# Side-chain changes in an antibody Fv against a XisI-like protein

The target is the XisI-like fdxN element excision controlling factor protein from Cyanophyceae.

Target sequence: METLTYKQLIQDIIQNYADKHPQNQPIETQIVFDPQNHHYLLLYVGWEGEKQIYGCPIHVDIKDNKFWIQRDFTEEGIASQLLEAGVSKENIVLGFRSPFNRQFTDFAAS

Starting Fv, numbered sequentially along each chain: VH: QVQLQQSGAELVKPGASVKLSCKASGYIFTLFFMYWVKQRPGQGLEWIGEISPGKGYTNFNEKFKSKATLTVDKSSSTAYMQLSSLTSEDSAVYYCTRDNQRSYWGQGTLVTVSA VL: DIQMTQSPASLSVSVGETVTITCRASENINNELAWYQQKQGKSPQLLVYAAQLLNDGVPSRFSGSGSGTQYSLKINSLQSEDFGSYYCQHSLQLPYTFGGGTKLEIK

Co-folded model of the target and the binder:
Amino acid sequence: METLTYKQLIQDIIQNYADKHPQNQPIETQIVFDPQNHHYLLLYVGWEGEKQIYGCPIHVDIKDNKFWIQRDFTEEGIASQLLEAGVSKENIVLGFRSPFNRQFTDFAAS
Amino acid sequence: QVQLQQSGAELVKPGASVKLSCKASGYIFTLFFMYWVKQRPGQGLEWIGEISPGKGYTNFNEKFKSKATLTVDKSSSTAYMQLSSLTSEDSAVYYCTRDNQRSYWGQGTLVTVSA
Amino acid sequence: DIQMTQSPASLSVSVGETVTITCRASENINNELAWYQQKQGKSPQLLVYAAQLLNDGVPSRFSGSGSGTQYSLKINSLQSEDFGSYYCQHSLQLPYTFGGGTKLEIK
């Protein structure tokens, strides 16, 4: 699957997640796509009284025609959605796991 | 819908072993690590260890390393924990839970060690 | 091992009150912290992940906050279904230890 198809796929996945998980005010949902450098993020940003809220439930990079899942707090898993879309498991890296622990998954180590 | 279904309660004698099961559904079993947690009656939670279902690699809390053995059966999407050389200190509810990023918990299995 | 010190150990409160439960880690855990609710006879249920993010379906009266070594769970306007035990857990490095728990009881 080509890099152009990959970037459209991950953008659609992240947009769909954001649409299904709206945040209550005053917390803002920020979608950050950098298709030139292949960084795709969803952020929750704001303040609840005197407490700062800053979280990143989804962060995926595309490197060397592979999805690097750097953060994934979705219920089903971003990797599951990529597999359903026809991405081969050798083109998926669970970046949120240590390089050592990646060896023990069914996905690519790098 | 993610579900973790654990095996039924166990009544066992001191010195015996017991094997608990945790059947997963609603997700790709090998995508997430499986954790095990102990809770003695009226007490808090203790993390026992984890297993990578892909290749069966395990990590343990040092306290439980000689007590517990973790395995998986990928074809049935089932994780197992064997507890050996049981004593009254092993009487507890044992939970399986998926992955610490966004955990889902089984219903628990009560193990009672009684002479 | 990272030690998680949770306080208070128990609270007696009335419906409608606001409660704050704290967890202190023995070292920086970089927001790798979850909060769980456990009702009597039930398994723990995830309330908050990544220190601040609410799990799906959790009422907005719950909120998590903190950074570094200091973390809090706040429950605004307690409801009768909120009584039970609460636990924090870090996931920075093995072993993934829990706080000692906080039992919320009806006053």

All structures and all shifts in binding described here are computational predictions, and none has been checked by measurement.

## The heavy-chain loops and light-chain CDR-L2

The heavy-chain mutant Gly54→Ser/Asp99→Gly is predicted to be tolerated, and the starting design is kept. Serine adds a hydrogen bond to the backbone of target Phe104, while removing Asp99 costs a salt bridge to target Arg97, and heavy-chain Thr30 loses its hold on target Asp106. The gain and the losses may offset each other.

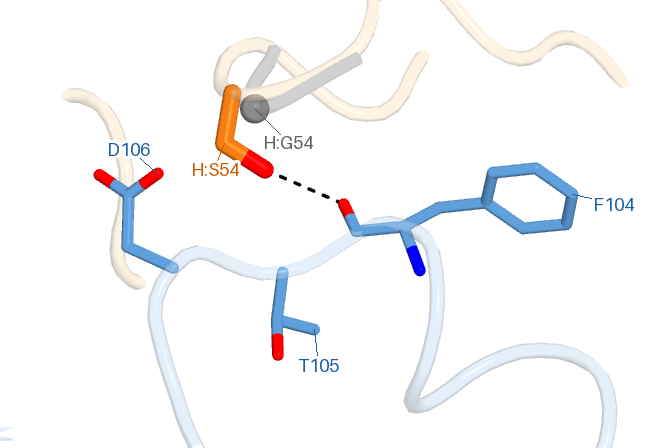
Heavy-chain Gly54→Ser, with the old residue in gray, the new side chain in orange and target Phe104, Thr105 and Asp106 in blue. In every panel, a dashed line is a polar contact in that particular model; only those that persist from model to model count as bonds in the text.

Heavy-chain Thr30→His/Tyr104→Phe leaves computed binding about level and is not adopted. Histidine, like threonine, hydrogen-bonds to target Asp106, and phenylalanine lies against target Glu75 as tyrosine does. Each replacement thus preserves its predecessor's main interaction.

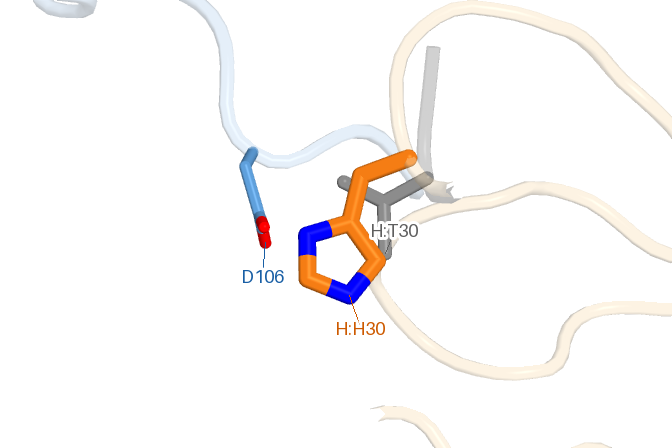
Heavy-chain Thr30→His beside target Asp106.

Heavy-chain Gly54→Ala/light-chain Gln52→Leu is predicted to strengthen binding and becomes the best design so far. Glycine only grazes the target, whereas alanine's methyl group rests on target Thr105. Leucine gives up glutamine's hydrogen bond to the backbone of target Tyr54, and heavy-chain Lys55 loses its bonds to the target backbone. The added methyl is a plausible source of the gain, although the pair does not isolate it.

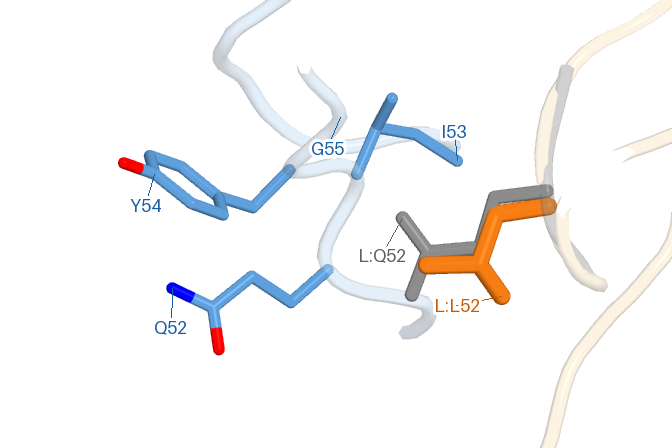
Light-chain Gln52→Leu beside target Gln52, Ile53 and Tyr54.

## The aromatic surfaces of the target

With heavy-chain Tyr57→Phe/light-chain Tyr49→Asp, computed binding goes down relative to the best design so far. The ring at heavy-chain 57 still meets target Phe100 and Phe104. Aspartate remains against target Phe73, but heavy-chain Gln101 loses contact with that ring. A carboxylate is probably a poor substitute for tyrosine beside so nonpolar a partner.

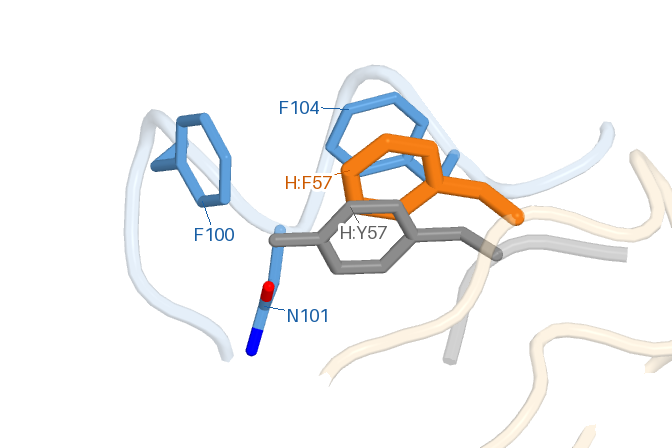
Heavy-chain Tyr57→Phe with target Phe100, Asn101 and Phe104.

Heavy-chain Phe33→Ile/Tyr57→His comes out even in the prediction and is set aside. Isoleucine keeps phenylalanine's contact with target Arg97, and histidine keeps tyrosine's with target Phe100 and Phe104. A smaller hydrophobic group and a smaller ring appear sufficient at these sites.

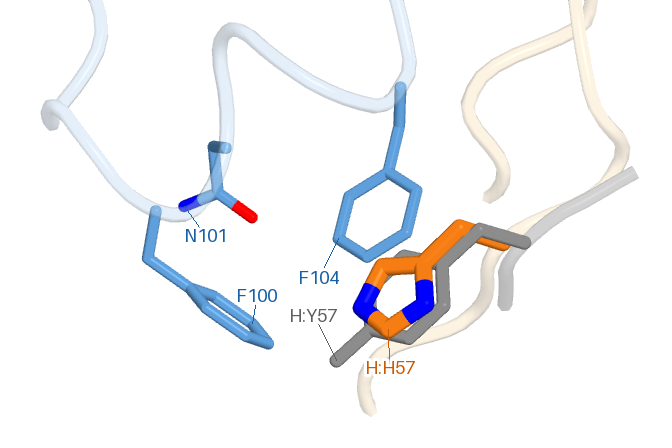
Heavy-chain Tyr57→His facing target Phe100 and Phe104.

Heavy-chain Ser52→Ala/Tyr57→His comes out ahead in the prediction, and both changes are carried forward. Alanine cannot form serine's hydrogen bond to the backbone of target Phe104 and only brushes that residue, while histidine maintains the aromatic contacts. Heavy-chain Lys55 and Tyr104 gain hydrogen bonds to the target's Gln103 backbone and Glu75, respectively. The preceding mutant gains those same bonds, however, so the contacts do not explain the advantage.

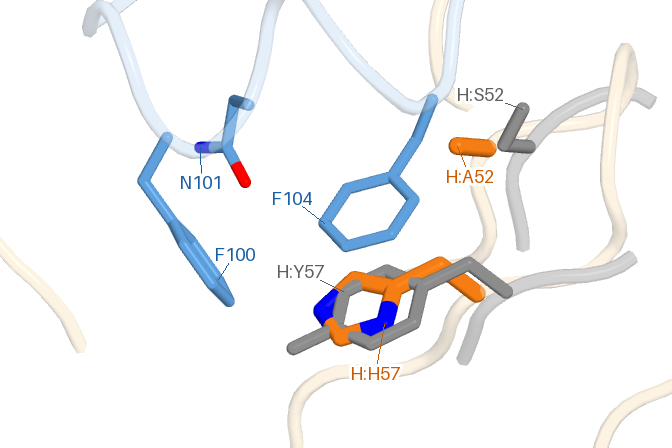
Heavy-chain Ser52→Ala/Tyr57→His with target Phe100, Asn101 and Phe104.

## CDR-H1 and the surroundings of target Arg97

Heavy-chain Phe33→Asp/Lys55→Leu is predicted to weaken binding. Aspartate forms a salt bridge with target Arg97, replacing a ring that lies against both Arg97 and Asn101. Leucine still touches target Phe104 but has no amino group to bond with the backbone of target Gln103. The new charge pair may not repay the lost packing, the lost bond and the cost of stripping water from a carboxylate.

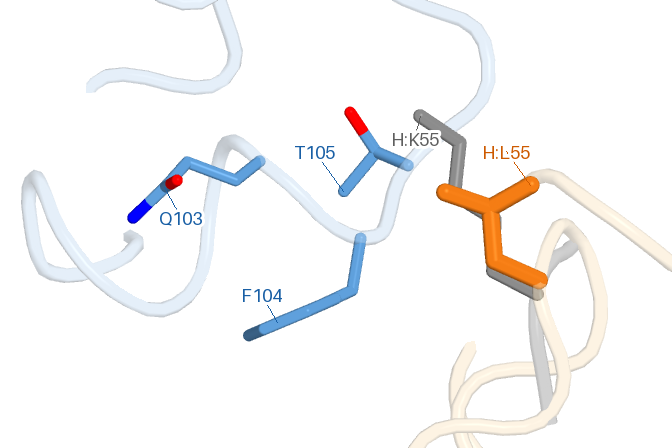
Heavy-chain Lys55→Leu near target Gln103, Phe104 and Thr105.

The heavy-chain pair Phe32→Leu/Phe33→Tyr falls behind the best design so far in the prediction. Leucine loses the contact that Phe32 makes with target Glu76 and scarcely reaches target Arg97. Tyrosine retains the ring contacts of position 33 and adds a hydrogen bond to target Asn101. Either the lost contact or the burden of accommodating a hydroxyl could be responsible.

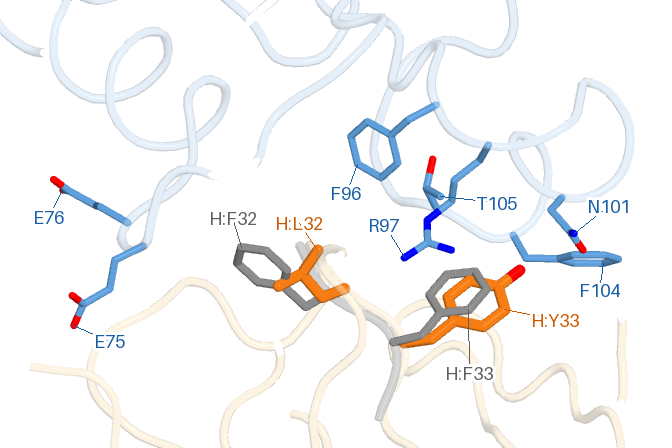
Heavy-chain Phe32→Leu/Phe33→Tyr among target Glu76, Arg97 and Asn101.

Heavy-chain Leu31→Val/His57→Tyr is predicted to make little difference, so the best design so far stands. Valine reaches target Ala79 and Phe107 just as leucine does, and tyrosine covers the same target phenylalanines as histidine. The nonpolar patch under heavy-chain 31 seems to accept a shorter aliphatic side chain.

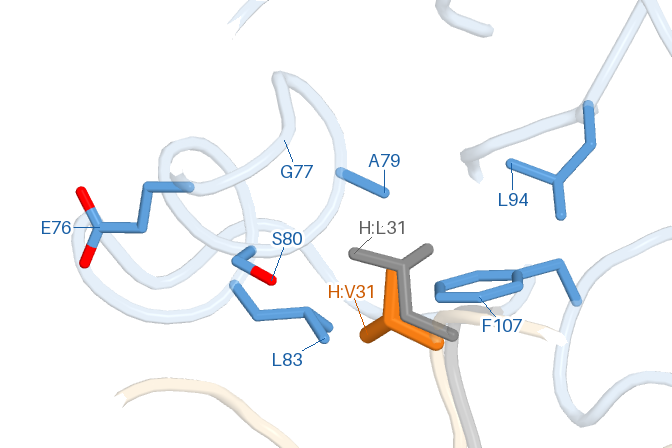
Heavy-chain Leu31→Val near target Ala79, Leu83 and Phe107.

Computed binding goes down with heavy-chain Phe33→Tyr/Lys55→Asn. Here tyrosine touches target Arg97 but not Asn101, and the shorter asparagine stays on target Phe104 without lysine's bond to the Gln103 backbone. Heavy-chain Phe32 also leaves target Glu76. Both Tyr33 and the removal of Lys55 recur from earlier unfavorable pairs, so neither can be singled out.

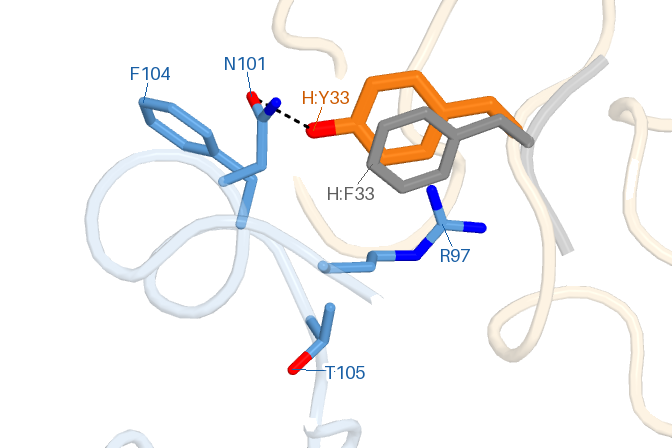
Heavy-chain Phe33→Tyr beside target Arg97 and Asn101.

## CDR-H2 and the strand at target Tyr54

Heavy-chain His57→Tyr/light-chain Leu52→Gln, which restores two starting residues, is predicted to be neutral and is not retained. Glutamine exchanges leucine's nonpolar contact with target Tyr54 for a hydrogen bond to its backbone, and both touch target Ile53. The contacts at heavy-chain 57 are unchanged.

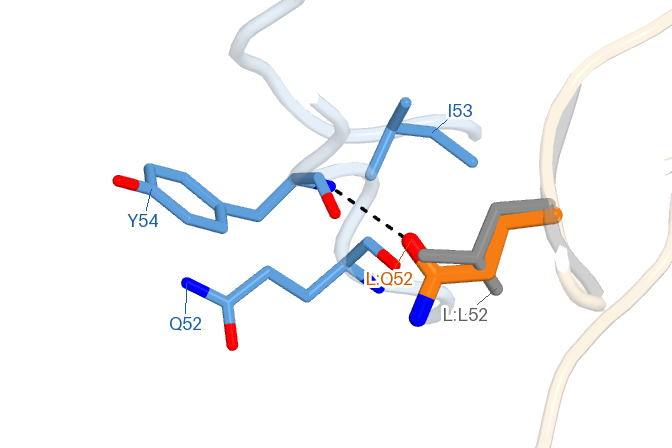
Light-chain Leu52→Gln along target Gln52, Ile53 and Tyr54.

Heavy-chain Thr58→Ala/light-chain Leu52→Gln is predicted to be advantageous and becomes the best design so far. Glutamine again bonds to the backbone of target Tyr54, in place of leucine's contacts with Ile53 and Tyr54. Neither residue at heavy-chain 58 touches the target consistently, but neighboring Asn59 gains a hydrogen bond to target Asn101. Because the preceding mutant also carries glutamine, an indirect effect of Ala58 on its loop is plausible, though unproven.

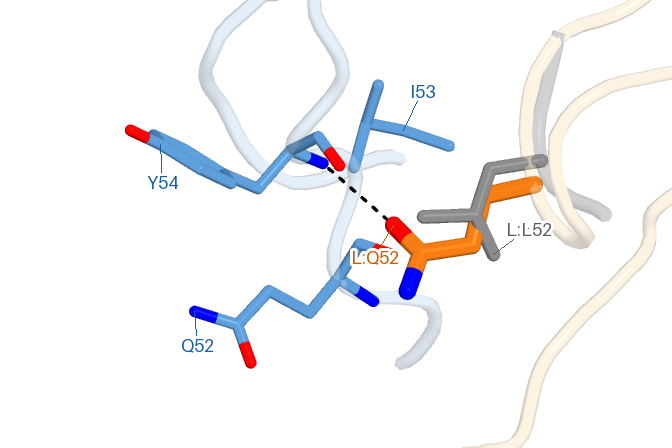
Light-chain Leu52→Gln opposite target Ile53 and Tyr54.

## The heavy-chain loops over the target's C-terminal segment

Heavy-chain Lys55→Phe/His57→Tyr is predicted to be damaging. Phenylalanine spreads over target Phe104 and Thr105 but forfeits the bond to the backbone of target Gln103. Tyrosine keeps histidine's contacts and is tolerated in other pairs, which points toward the loss of lysine, a residue that offers both a nonpolar stem and a hydrogen-bonding tip.

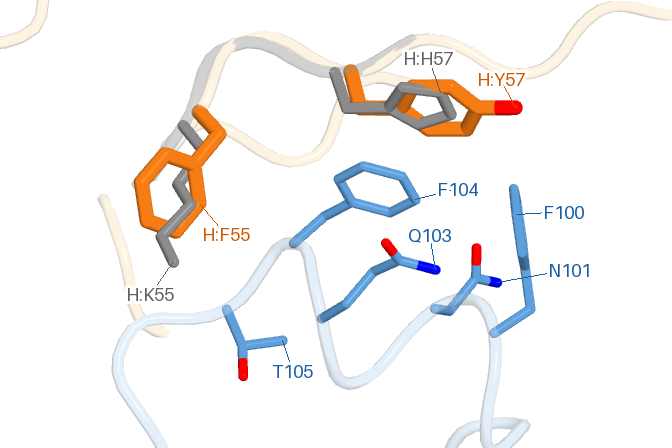
Heavy-chain Lys55→Phe/His57→Tyr with target Phe100, Gln103, Phe104 and Thr105.

Heavy-chain Leu31→Gly/Phe32→Val comes out behind in the prediction. Glycine abandons leucine's contacts with target Ser80 and Leu83 and only skims Phe107, while valine fails to reach target Gly77. New contacts elsewhere, including a salt bridge from heavy-chain Glu50 to target Arg97, do not compensate. This stretch of CDR-H1 probably needs hydrophobic bulk, and glycine may also loosen the loop.

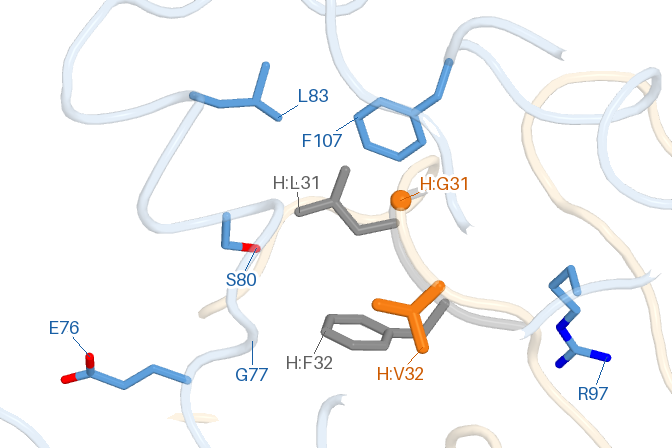
Heavy-chain Leu31→Gly/Phe32→Val near target Gly77, Ser80, Leu83 and Phe107.

Heavy-chain Ala54→Gly/His57→Tyr lowers computed binding. The contacts at position 57 persist, but glycine no longer rests on target Thr105, and the hydrogen bonds from heavy-chain Lys55 to target Gln103 and from heavy-chain Asn59 to target Asn101 disappear. Lys55 gains a backbone bond to target Phe104 instead. Given the tolerance for Tyr57 elsewhere, the result supports a role for the alanine methyl.

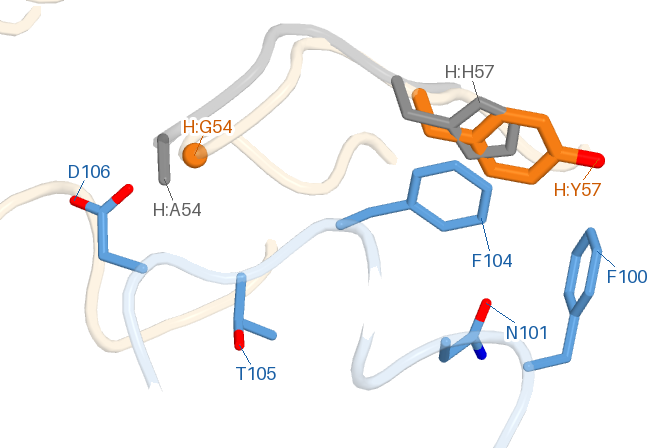
Heavy-chain Ala54→Gly/His57→Tyr with target Phe100, Phe104, Thr105 and Asp106.

For heavy-chain Phe33→Lys/Asn100→Lys, the prediction is weaker binding. Lys33 keeps the contact with target Arg97 but loses those with Asn101 and Thr105, and it brings a positive charge next to another. Lys100 gives up asparagine's hydrogen bond to target Asp72 and finds no lasting partner. CDR-H2 loses contacts too, and either change could contribute.

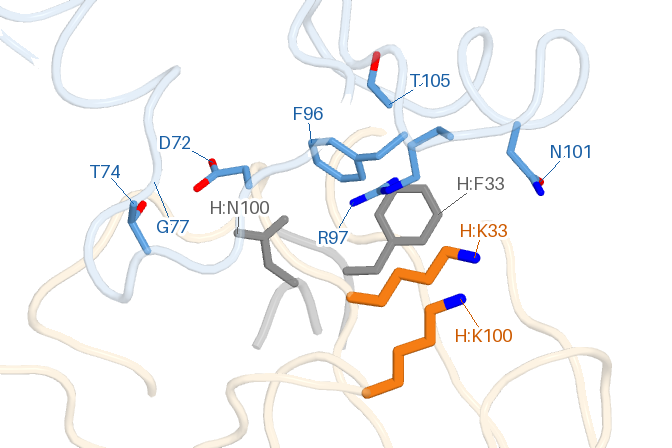
Heavy-chain Phe33→Lys/Asn100→Lys among target Asp72, Arg97, Asn101 and Thr105.

## The interface as a whole

The best design overall carries heavy-chain Ser52→Ala/Gly54→Ala/Tyr57→His/Thr58→Ala, with light-chain 52 back at its original glutamine. It comes out far ahead of the starting Fv in the prediction, and its interface is modelled with moderate confidence.

Final Fv: VH: QVQLQQSGAELVKPGASVKLSCKASGYIFTLFFMYWVKQRPGQGLEWIGEIAPAKGHANFNEKFKSKATLTVDKSSSTAYMQLSSLTSEDSAVYYCTRDNQRSYWGQGTLVTVSA VL: DIQMTQSPASLSVSVGETVTITCRASENINNELAWYQQKQGKSPQLLVYAAQLLNDGVPSRFSGSGSGTQYSLKINSLQSEDFGSYYCQHSLQLPYTFGGGTKLEIK

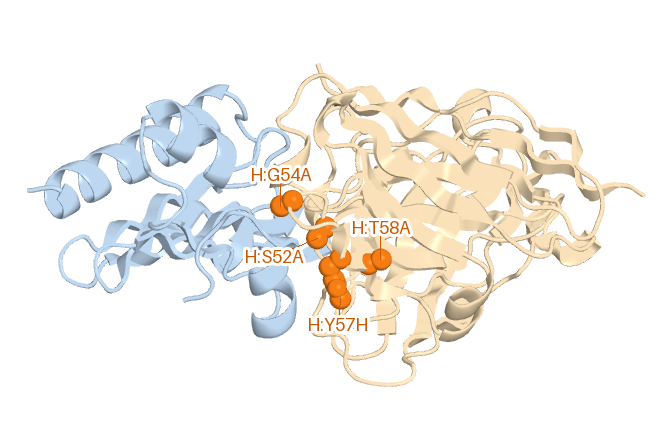
The final complex, with the target in pale blue, the Fv in pale orange and side chains that differ from the start as orange spheres.

Because every mutant combines two changes, preferences at single positions remain inferences. In CDR-H1, the predictions favor hydrophobic side chains: leucine or valine at heavy-chain 31 against target Phe107, phenylalanine at 32, and phenylalanine or isoleucine at 33 against target Arg97. Along target Phe100 to Thr105, they favor alanine at heavy-chain 52, 54 and 58, lysine at 55, and a ring at 57, where histidine is retained and tyrosine can be tolerated.

The modelled interface also rests on light-chain Tyr49 against target Phe73, and on hydrogen bonds from light-chain Gln52 to the target Tyr54 backbone and from heavy-chain Asn100 to target Asp72. Heavy-chain Asp99 and light-chain Glu32 pair with target Arg97 and Arg71, although Asp99 is dispensable in one mutant.

The predictions disfavor pairs that put a charge or a tyrosine at heavy-chain 33, replace heavy-chain Lys55, shrink heavy-chain Phe32, place glycine at heavy-chain 31 or 54, or set aspartate at light-chain 49. On this target they favor keeping close nonpolar contact over trading it for an extra salt bridge.